The target is acylphosphatase from Coriobacteriales.

Target sequence: MAAGAMDVDEVIARWDIDEPVRLALTFCGTVQGVGFRWTTQALARAAGVGGWVRNEDDGTVSSELQGTGHAVCRVLAGLRDQFADARSSYEFLRRMGLGFSVASCERMPLSGASSHPDLEVRA

Starting minibinder: PMKELKKIRKDAKKYLKNFTAENSQETTHTVIKIQEAKEKYGKDSPEAAALIEELEKLIEELKKFL

Predicted starting complex, target first:
Amino acid sequence: MAAGAMDVDEVIARWDIDEPVRLALTFCGTVQGVGFRWTTQALARAAGVGGWVRNEDDGTVSSELQGTGHAVCRVLAGLRDQFADARSSYEFLRRMGLGFSVASCERMPLSGASSHPDLEVRA
Amino acid sequence: PMKELKKIRKDAKKYLKNFTAENSQETTHTVIKIQEAKEKYGKDSPEAAALIEELEKLIEELKKFL
């Protein structure tokens, strides 16, 4: 149970570091049916971040993001800007009280040496 | 509002027939437009309400891709 959801900016402040990281994250809020997974993939491609993102049956989105801390945090900042920022193109979601937070974030051991794979969108 | 609603329906049907990763952003924008139209025009007229009901069926299918 994710009782202590974090603002995405807290996660960025913790992990915006100059070394490789693999982060396992769970996003909660209005994250399904709004293009969250596909936006994550586009941001990850632009930042050179690998991993995967998946809709979960409980309404959350889970993901593993691997890259430099700076690159991973660029993905997180892009998600904040699109889905949580008051001035985003998704302003309708915010007016309805719809946004997202990070239910959990955990550093995992790095997953091999690949620097190239596109982030995989899982069903 | 009927002109706008019919355009949204056309877009929704287009993306439902041909969803791809490349058009996922346009598909998402269409879903958002349906949600906005429901709030904006839901009590406007019987004609608008009927079309919005049709759009709600399309949105449920589109969301499966998103």
């Amino acid at each position: 149970m994710a009782a202590g959801a974090m603002d995405v900016d807290e996660v960025i402040a913790r992990w915006d570091i100059d070394e490789p990281v693999r982060l396992a994250l769970t996003f909660c809020g209005t994250v399904q049916g709004v293009g969250f997974r596909w936006t994550t993939q586009a941001l990850a491609r632009a930042a050179g971040v690998g991993g995967w993102v998946r809709n979960e049956d409980d309404g959350t989105v889970s993901s593993e993001l691997q890259g430099t801390g700076h690159a991973v945090c660029r993905v997180l900042a892009g998600l904040r800007d699109q889905f949580a920022d008051a001035r985003s193109s998704y302003e309708f979601l915010r007016r309805m009280g719809l946004g997202f937070s990070v239910a959990s974030c955990e550093r995992m051991p790095l997953s091999g040496a690949s620097s190239h794979p596109d982030l995989e969108v899982r069903a | 509002p009927m002109k706008e609603l019919k355009k949204i329906r056309k877009d929704a049907k287009k993306y439902l027939k041909n969803f791809t990763a490349e058009n996922s952003q346009e598909t998402t924008h269409t879903v958002i437009k349906i949600q906005e139209a429901k709030e904006k025009y839901g009590k406007d007229s019987p004609e608008a309400a009927a079309l919005i009901e049709e759009l709600e069926k399309l949105i449920e299918e589109l969301k499966k891709f998103l």

All structures and outcomes here come from computed predictions, not from measurements.

The first variant carries the binder mutation Leu66→Thr, and predicted binding moves downward from the starting design. Leu66, the binder's last residue, lies against Gly33 and Gly35 in a target loop, whereas the threonine variant cannot be placed reliably on the target. Glycines leave the backbone exposed, and leucine probably covers it better than a short, polar side chain does.

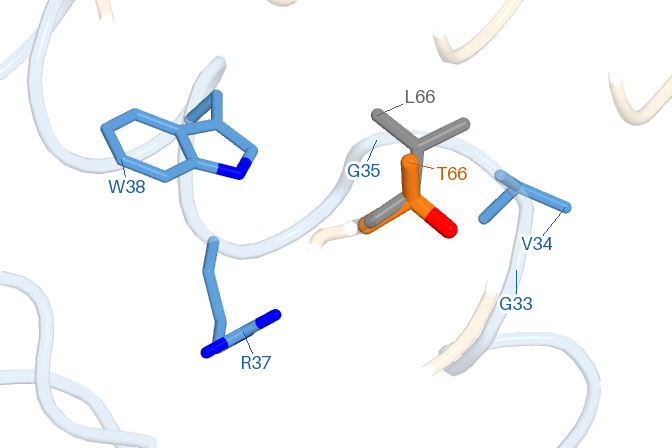
Leu66→Thr beside target Gly33, Val34 and Gly35, with the old side chain gray, the new one orange and target residues blue. The close-ups each come from a single predicted structure, whose polar contacts are dashed; the text goes by what most predictions agree on, which may be fewer bonds.

Under Phe19→Ile, His29→Tyr, Glu36→Ala and Phe65→Met, interaction with the target is predicted to be disfavoured. In the starting binder, Phe19 touches target Trp38, His29 meets target Tyr90, Glu36 meets target Phe92, and the backbone of Phe65 hydrogen-bonds to target Arg37 and Trp38. The variant yields no dependable complex, and no single mutation can be blamed.

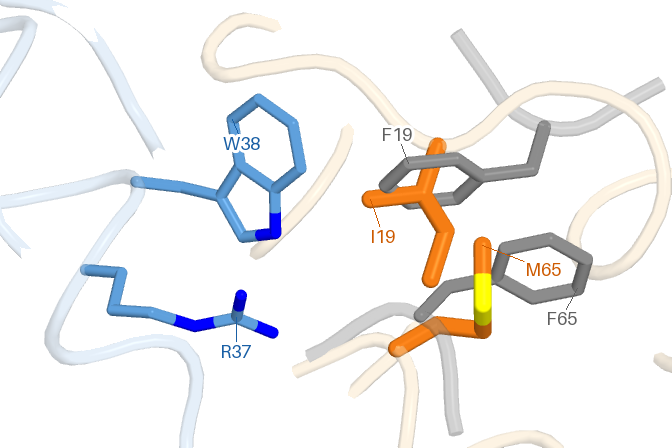
Phe65→Met and Phe19→Ile near target Arg37 and Trp38.

The predicted effect of His29→Gln with Ile32→Phe, both in the binder's second helix, is much stronger binding. Gln29 keeps histidine's contact with target Tyr90. Where Ile32 reached only that tyrosine, Phe32 also meets target Val34, Phe92 and Leu93. Elsewhere, binder Thr28 gains a hydrogen bond to the backbone of target Val34, and binder Glu36 a salt bridge with target Arg95. The larger ring plausibly fills a hydrophobic hollow, although Gln29 may contribute too. This becomes the best design so far.

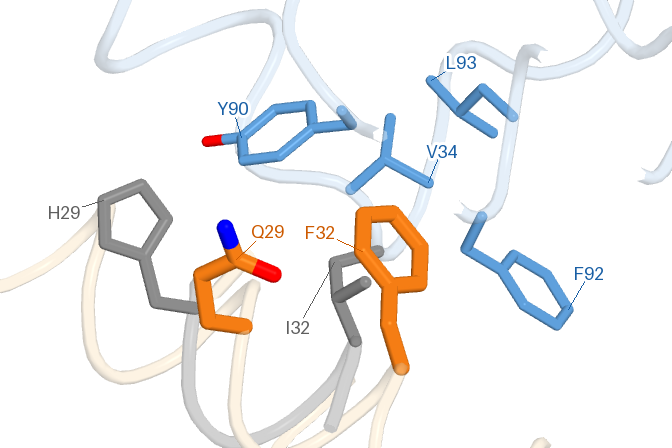
Ile32→Phe and His29→Gln with target Val34, Tyr90, Phe92 and Leu93.

With Phe65→Arg, in the third helix, the best design so far is expected to be outperformed. The backbone at this position still hydrogen-bonds to target Trp38, though no longer to Arg37, and binder Leu66 now also touches target Val34. The arginine side chain has no evident partner, so the cause of the gain is unclear. Arg65 is carried forward.

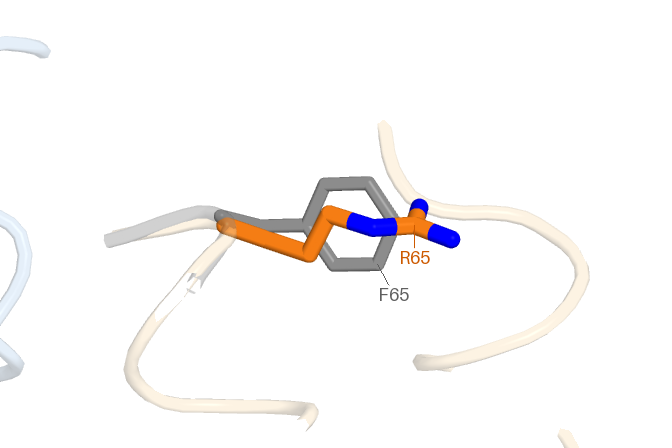
Phe65→Arg, with no target residue near enough to draw.

Together, Phe19→Met, Gln25→Ile, Gln29→Tyr and Glu36→Ala amount to a large loss for predicted binding. On the target, the original residues respectively touch Trp38, graze Gln82 and Tyr90, rest on Tyr90, and engage Phe92 and Arg95. No trustworthy arrangement emerges for the variant. Alanine removes a negative charge near target Glu91 but cannot form the Arg95 salt bridge, which may be part of the cost.

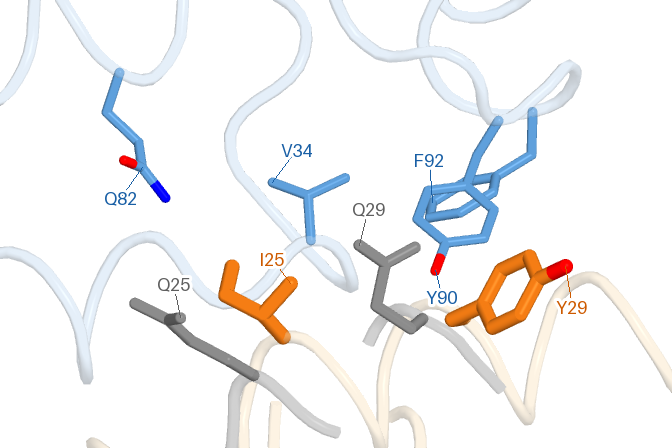
Gln25→Ile and Gln29→Tyr with target Val34, Gln82, Tyr90 and Phe92.

After Phe32→Met, modelled binding drops far below that of the best design so far. Methionine reaches the same target residues, Val34, Tyr90, Phe92 and Leu93, while binder Leu66 loses touch with Val34. This lone mutation suggests that hydrophobic reach is not enough: a flexible chain probably fits between the target's aromatic residues less well than a flat, rigid ring.

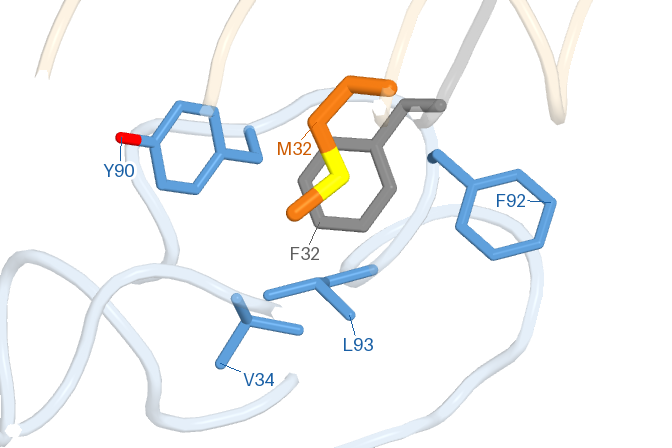
Phe32→Met among target Val34, Tyr90, Phe92 and Leu93.

Under Gln35→Val, Glu39→Asp, Lys63→Arg and Leu66→Ala, the computed interaction is strongly disfavoured. Beforehand, Gln35 leans on target Phe92, Glu39 pairs with target Arg95, and Lys63 and Leu66 cover the target loop around Gly33. The variant's placement is uncertain. Shortening the side chains at 35, 39 and 66 may leave their partners out of reach.

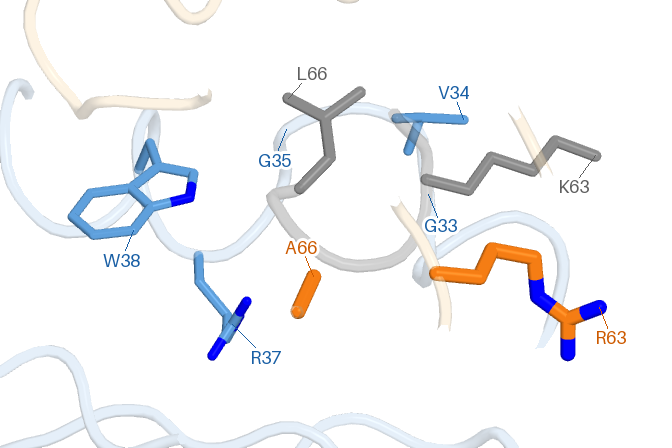
Leu66→Ala and Lys63→Arg, laid onto the earlier design's pose, near target Gly33, Val34 and Gly35.

The expected effect of Phe19→Val, Ala21→Met, Thr28→Val and Leu66→Phe is that binding gets much weaker. Binder Phe19 and Ala21 sit in a loop against target Trp38, while Thr28 and Leu66 both touch target Val34. There is no reliable complex to show the new contacts. Valine lacks the hydroxyl with which threonine can bond to a backbone, one possible cause among several.

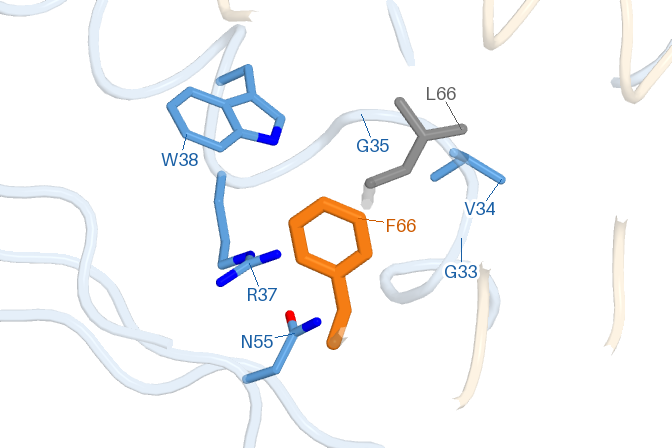
Leu66→Phe, laid onto the earlier design's pose, near target Gly33, Val34, Gly35 and Asn55.

If Gln25→Leu and Val31→Ser are made in the second helix, the best design so far remains by far the better predicted binder. Position 25 still skims target Tyr90 but no longer Gln82, position 31 still skims target Gly33, and binder Leu66 leaves target Val34. These small shifts hardly explain the result. Serine may support the binder's own fold less well.

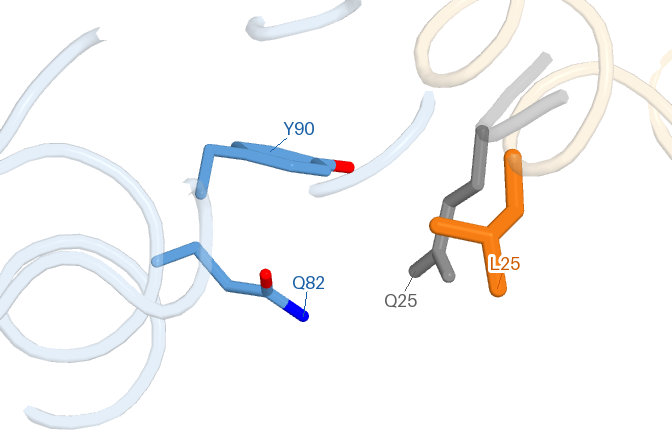
Gln25→Leu beside target Gln82 and Tyr90.

Lys64→Asp is close to a non-event for predicted binding. Either residue, in the third helix, only brushes target Arg37. An acid might be expected to attract arginine, but the contact seems too marginal for charge to matter. Lys64 stays.

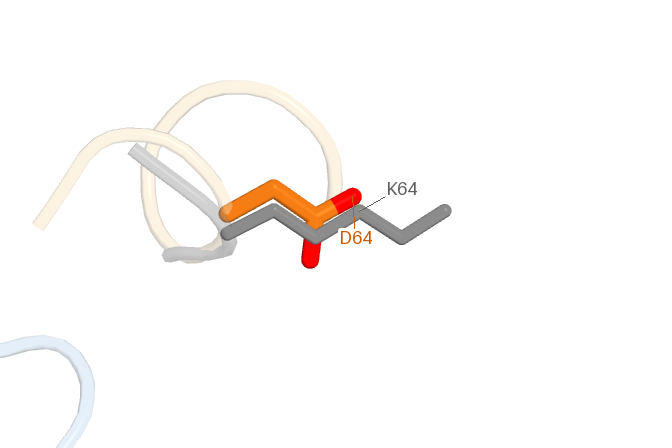
Lys64→Asp, shown without target residues.

With Ser24→Met, Glu36→Asp, Lys63→Asn and Arg65→Ser, modelled binding moves sharply downward. Binder Ser24 and the backbone of Arg65 had engaged target Trp38, Glu36 target Phe92 and Arg95, and Lys63 target Gly33. The variant finds no convincing position on the target. Methionine might crowd the tryptophan, and aspartate might be too short for the salt bridge.

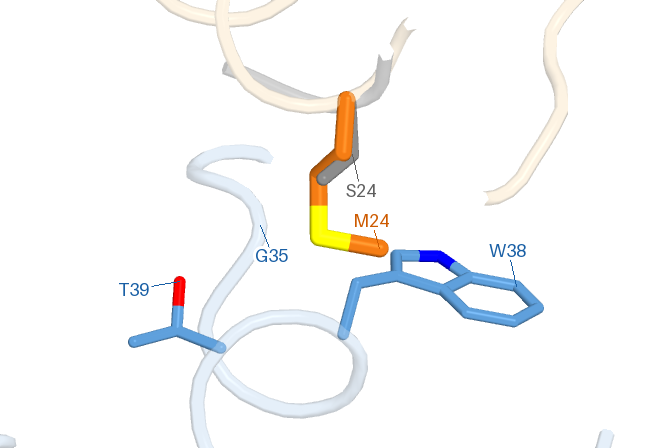
Ser24→Met, laid onto the earlier design's pose, near target Gly35, Trp38 and Thr39.

Under Ala21→Pro and Phe32→Tyr, interaction is predicted to be heavily disfavoured. Proline keeps alanine's contact with target Trp38, and tyrosine has the same target neighbours as phenylalanine. However, binder Glu36 loses its salt bridge with target Arg95, and Leu66 its contact with target Val34. The added hydroxyl may sit poorly in the hydrophobic hollow and nudge the helix, though this pair does not isolate it.

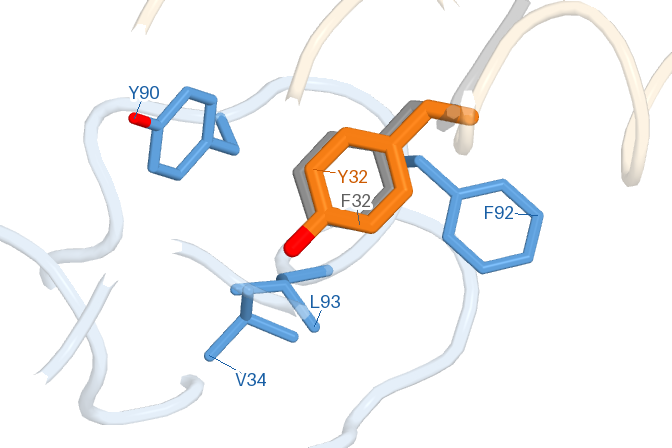
Phe32→Tyr among target Val34, Tyr90, Phe92 and Leu93.

The computed effect of Ser24→Val with Phe32→His is much weaker binding. Valine, like serine, touches target Trp38. Histidine keeps target Tyr90 and Phe92 but gives up Val34 and Leu93, and binder Leu66 also slips off Val34. A smaller, more polar ring probably fills the hollow badly, though valine may share the blame.

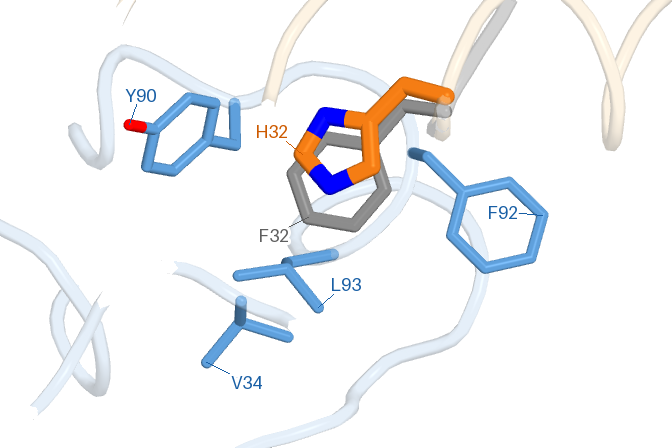
Phe32→His with target Val34, Tyr90, Phe92 and Leu93.

If Ser24→Met, Thr28→Trp, Gln35→Met and Glu39→Ile go ahead, the best design so far is expected to remain much the better binder. These positions run along the second helix, meeting target Trp38, then Val34 and Tyr90, then Phe92, then Arg95. How the variant would sit is unresolved. Isoleucine cannot form a salt bridge, and tryptophan may be too bulky where threonine bonds to the target backbone.

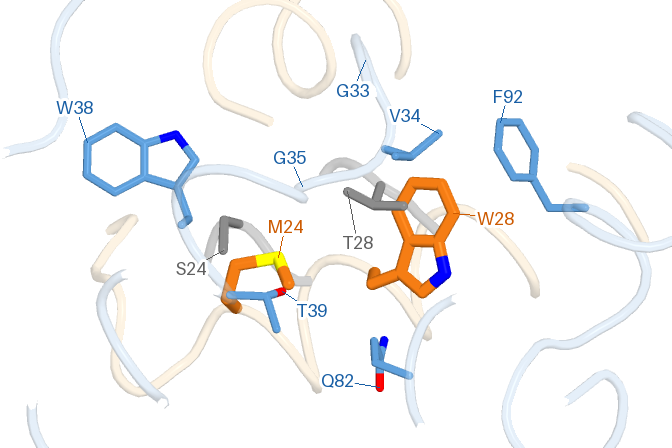
Thr28→Trp and Ser24→Met near target Val34, Trp38 and Phe92.

Thr20→Ser with Arg65→Leu makes little difference to predicted binding. Loop position 20 has no lasting target contact either way. Leu65 keeps the backbone hydrogen bond to target Trp38 and regains the one to Arg37, while binder Leu66 loses target Val34. Bonding through the backbone may be why position 65 accepts such different side chains, and the Leu66 contact with Val34 looks dispensable. Neither mutation is kept.

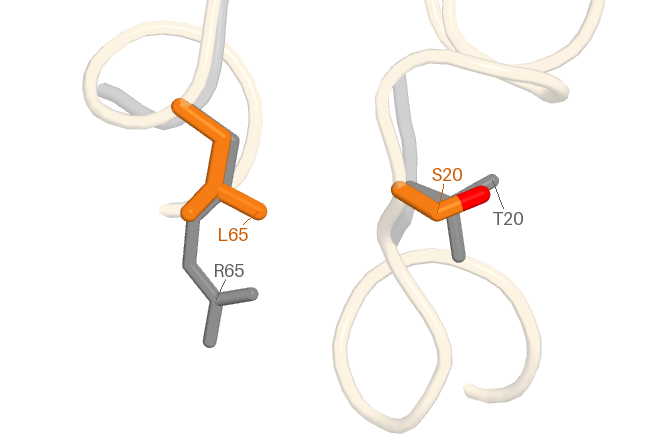
Arg65→Leu and Thr20→Ser, with no target residue near enough to draw.

After Lys3→Glu, Ala21→Pro, Gln35→Leu and Ile59→Ala, modelled binding moves upward from the best design so far. Positions 3 and 59, in the first and third helices, make no consistent target contact before or after. Pro21 still rests on target Trp38 and may stiffen its own loop, while Leu35 offers target Phe92 a more hydrophobic partner than glutamine. The credit cannot be divided, but proline's presence here points to Tyr32 as the likelier trouble in their earlier pairing.

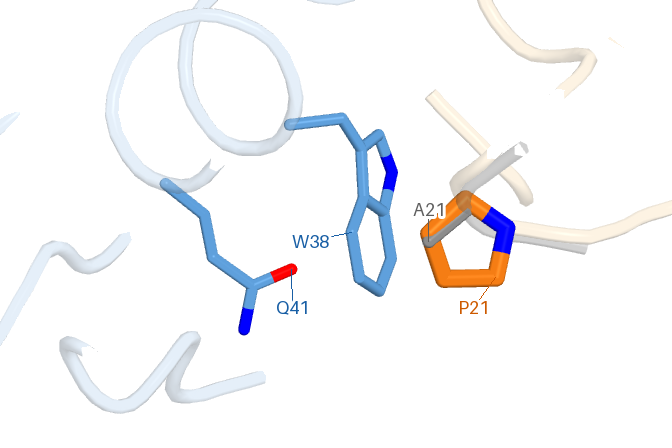
Ala21→Pro beside target Trp38 and Gln41.

The best design overall keeps those four mutations along with His29→Gln, Ile32→Phe and Phe65→Arg, and is predicted to bind far better than the start.

Final sequence: PMEELKKIRKDAKKYLKNFTPENSQETTQTVFKILEAKEKYGKDSPEAAALIEELEKLAEELKKRL

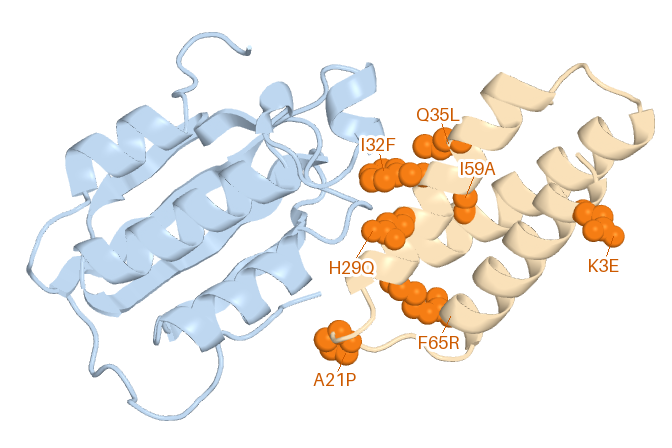
The final complex, with the target pale blue, the binder pale orange and side chains that differ from the start as orange spheres.

The predictions favour phenylalanine at binder position 32, set among target Val34, Tyr90, Phe92 and Leu93. Methionine there does much worse, as do the variants containing tyrosine or histidine. Along the same helix, the favoured design has a small hydrogen-bonding Thr28 at the backbone of target Val34, Gln29 on target Tyr90, hydrophobic Leu35 on target Phe92, and the long acidic side chains of Glu36 and Glu39 paired with target Arg95.

Binder Phe19 and the compact Pro21 and Ser24 gather around target Trp38, which also bonds to the backbone of position 65, where arginine and leucine fare about equally. Binder Lys63 and Leu66 cover the target's glycine-rich loop, and threonine at 66 is disfavoured. The predictions also lean against bulk at 24 or 28 and against shortening or removing the acids at 36 and 39, though that evidence comes only from combined mutations.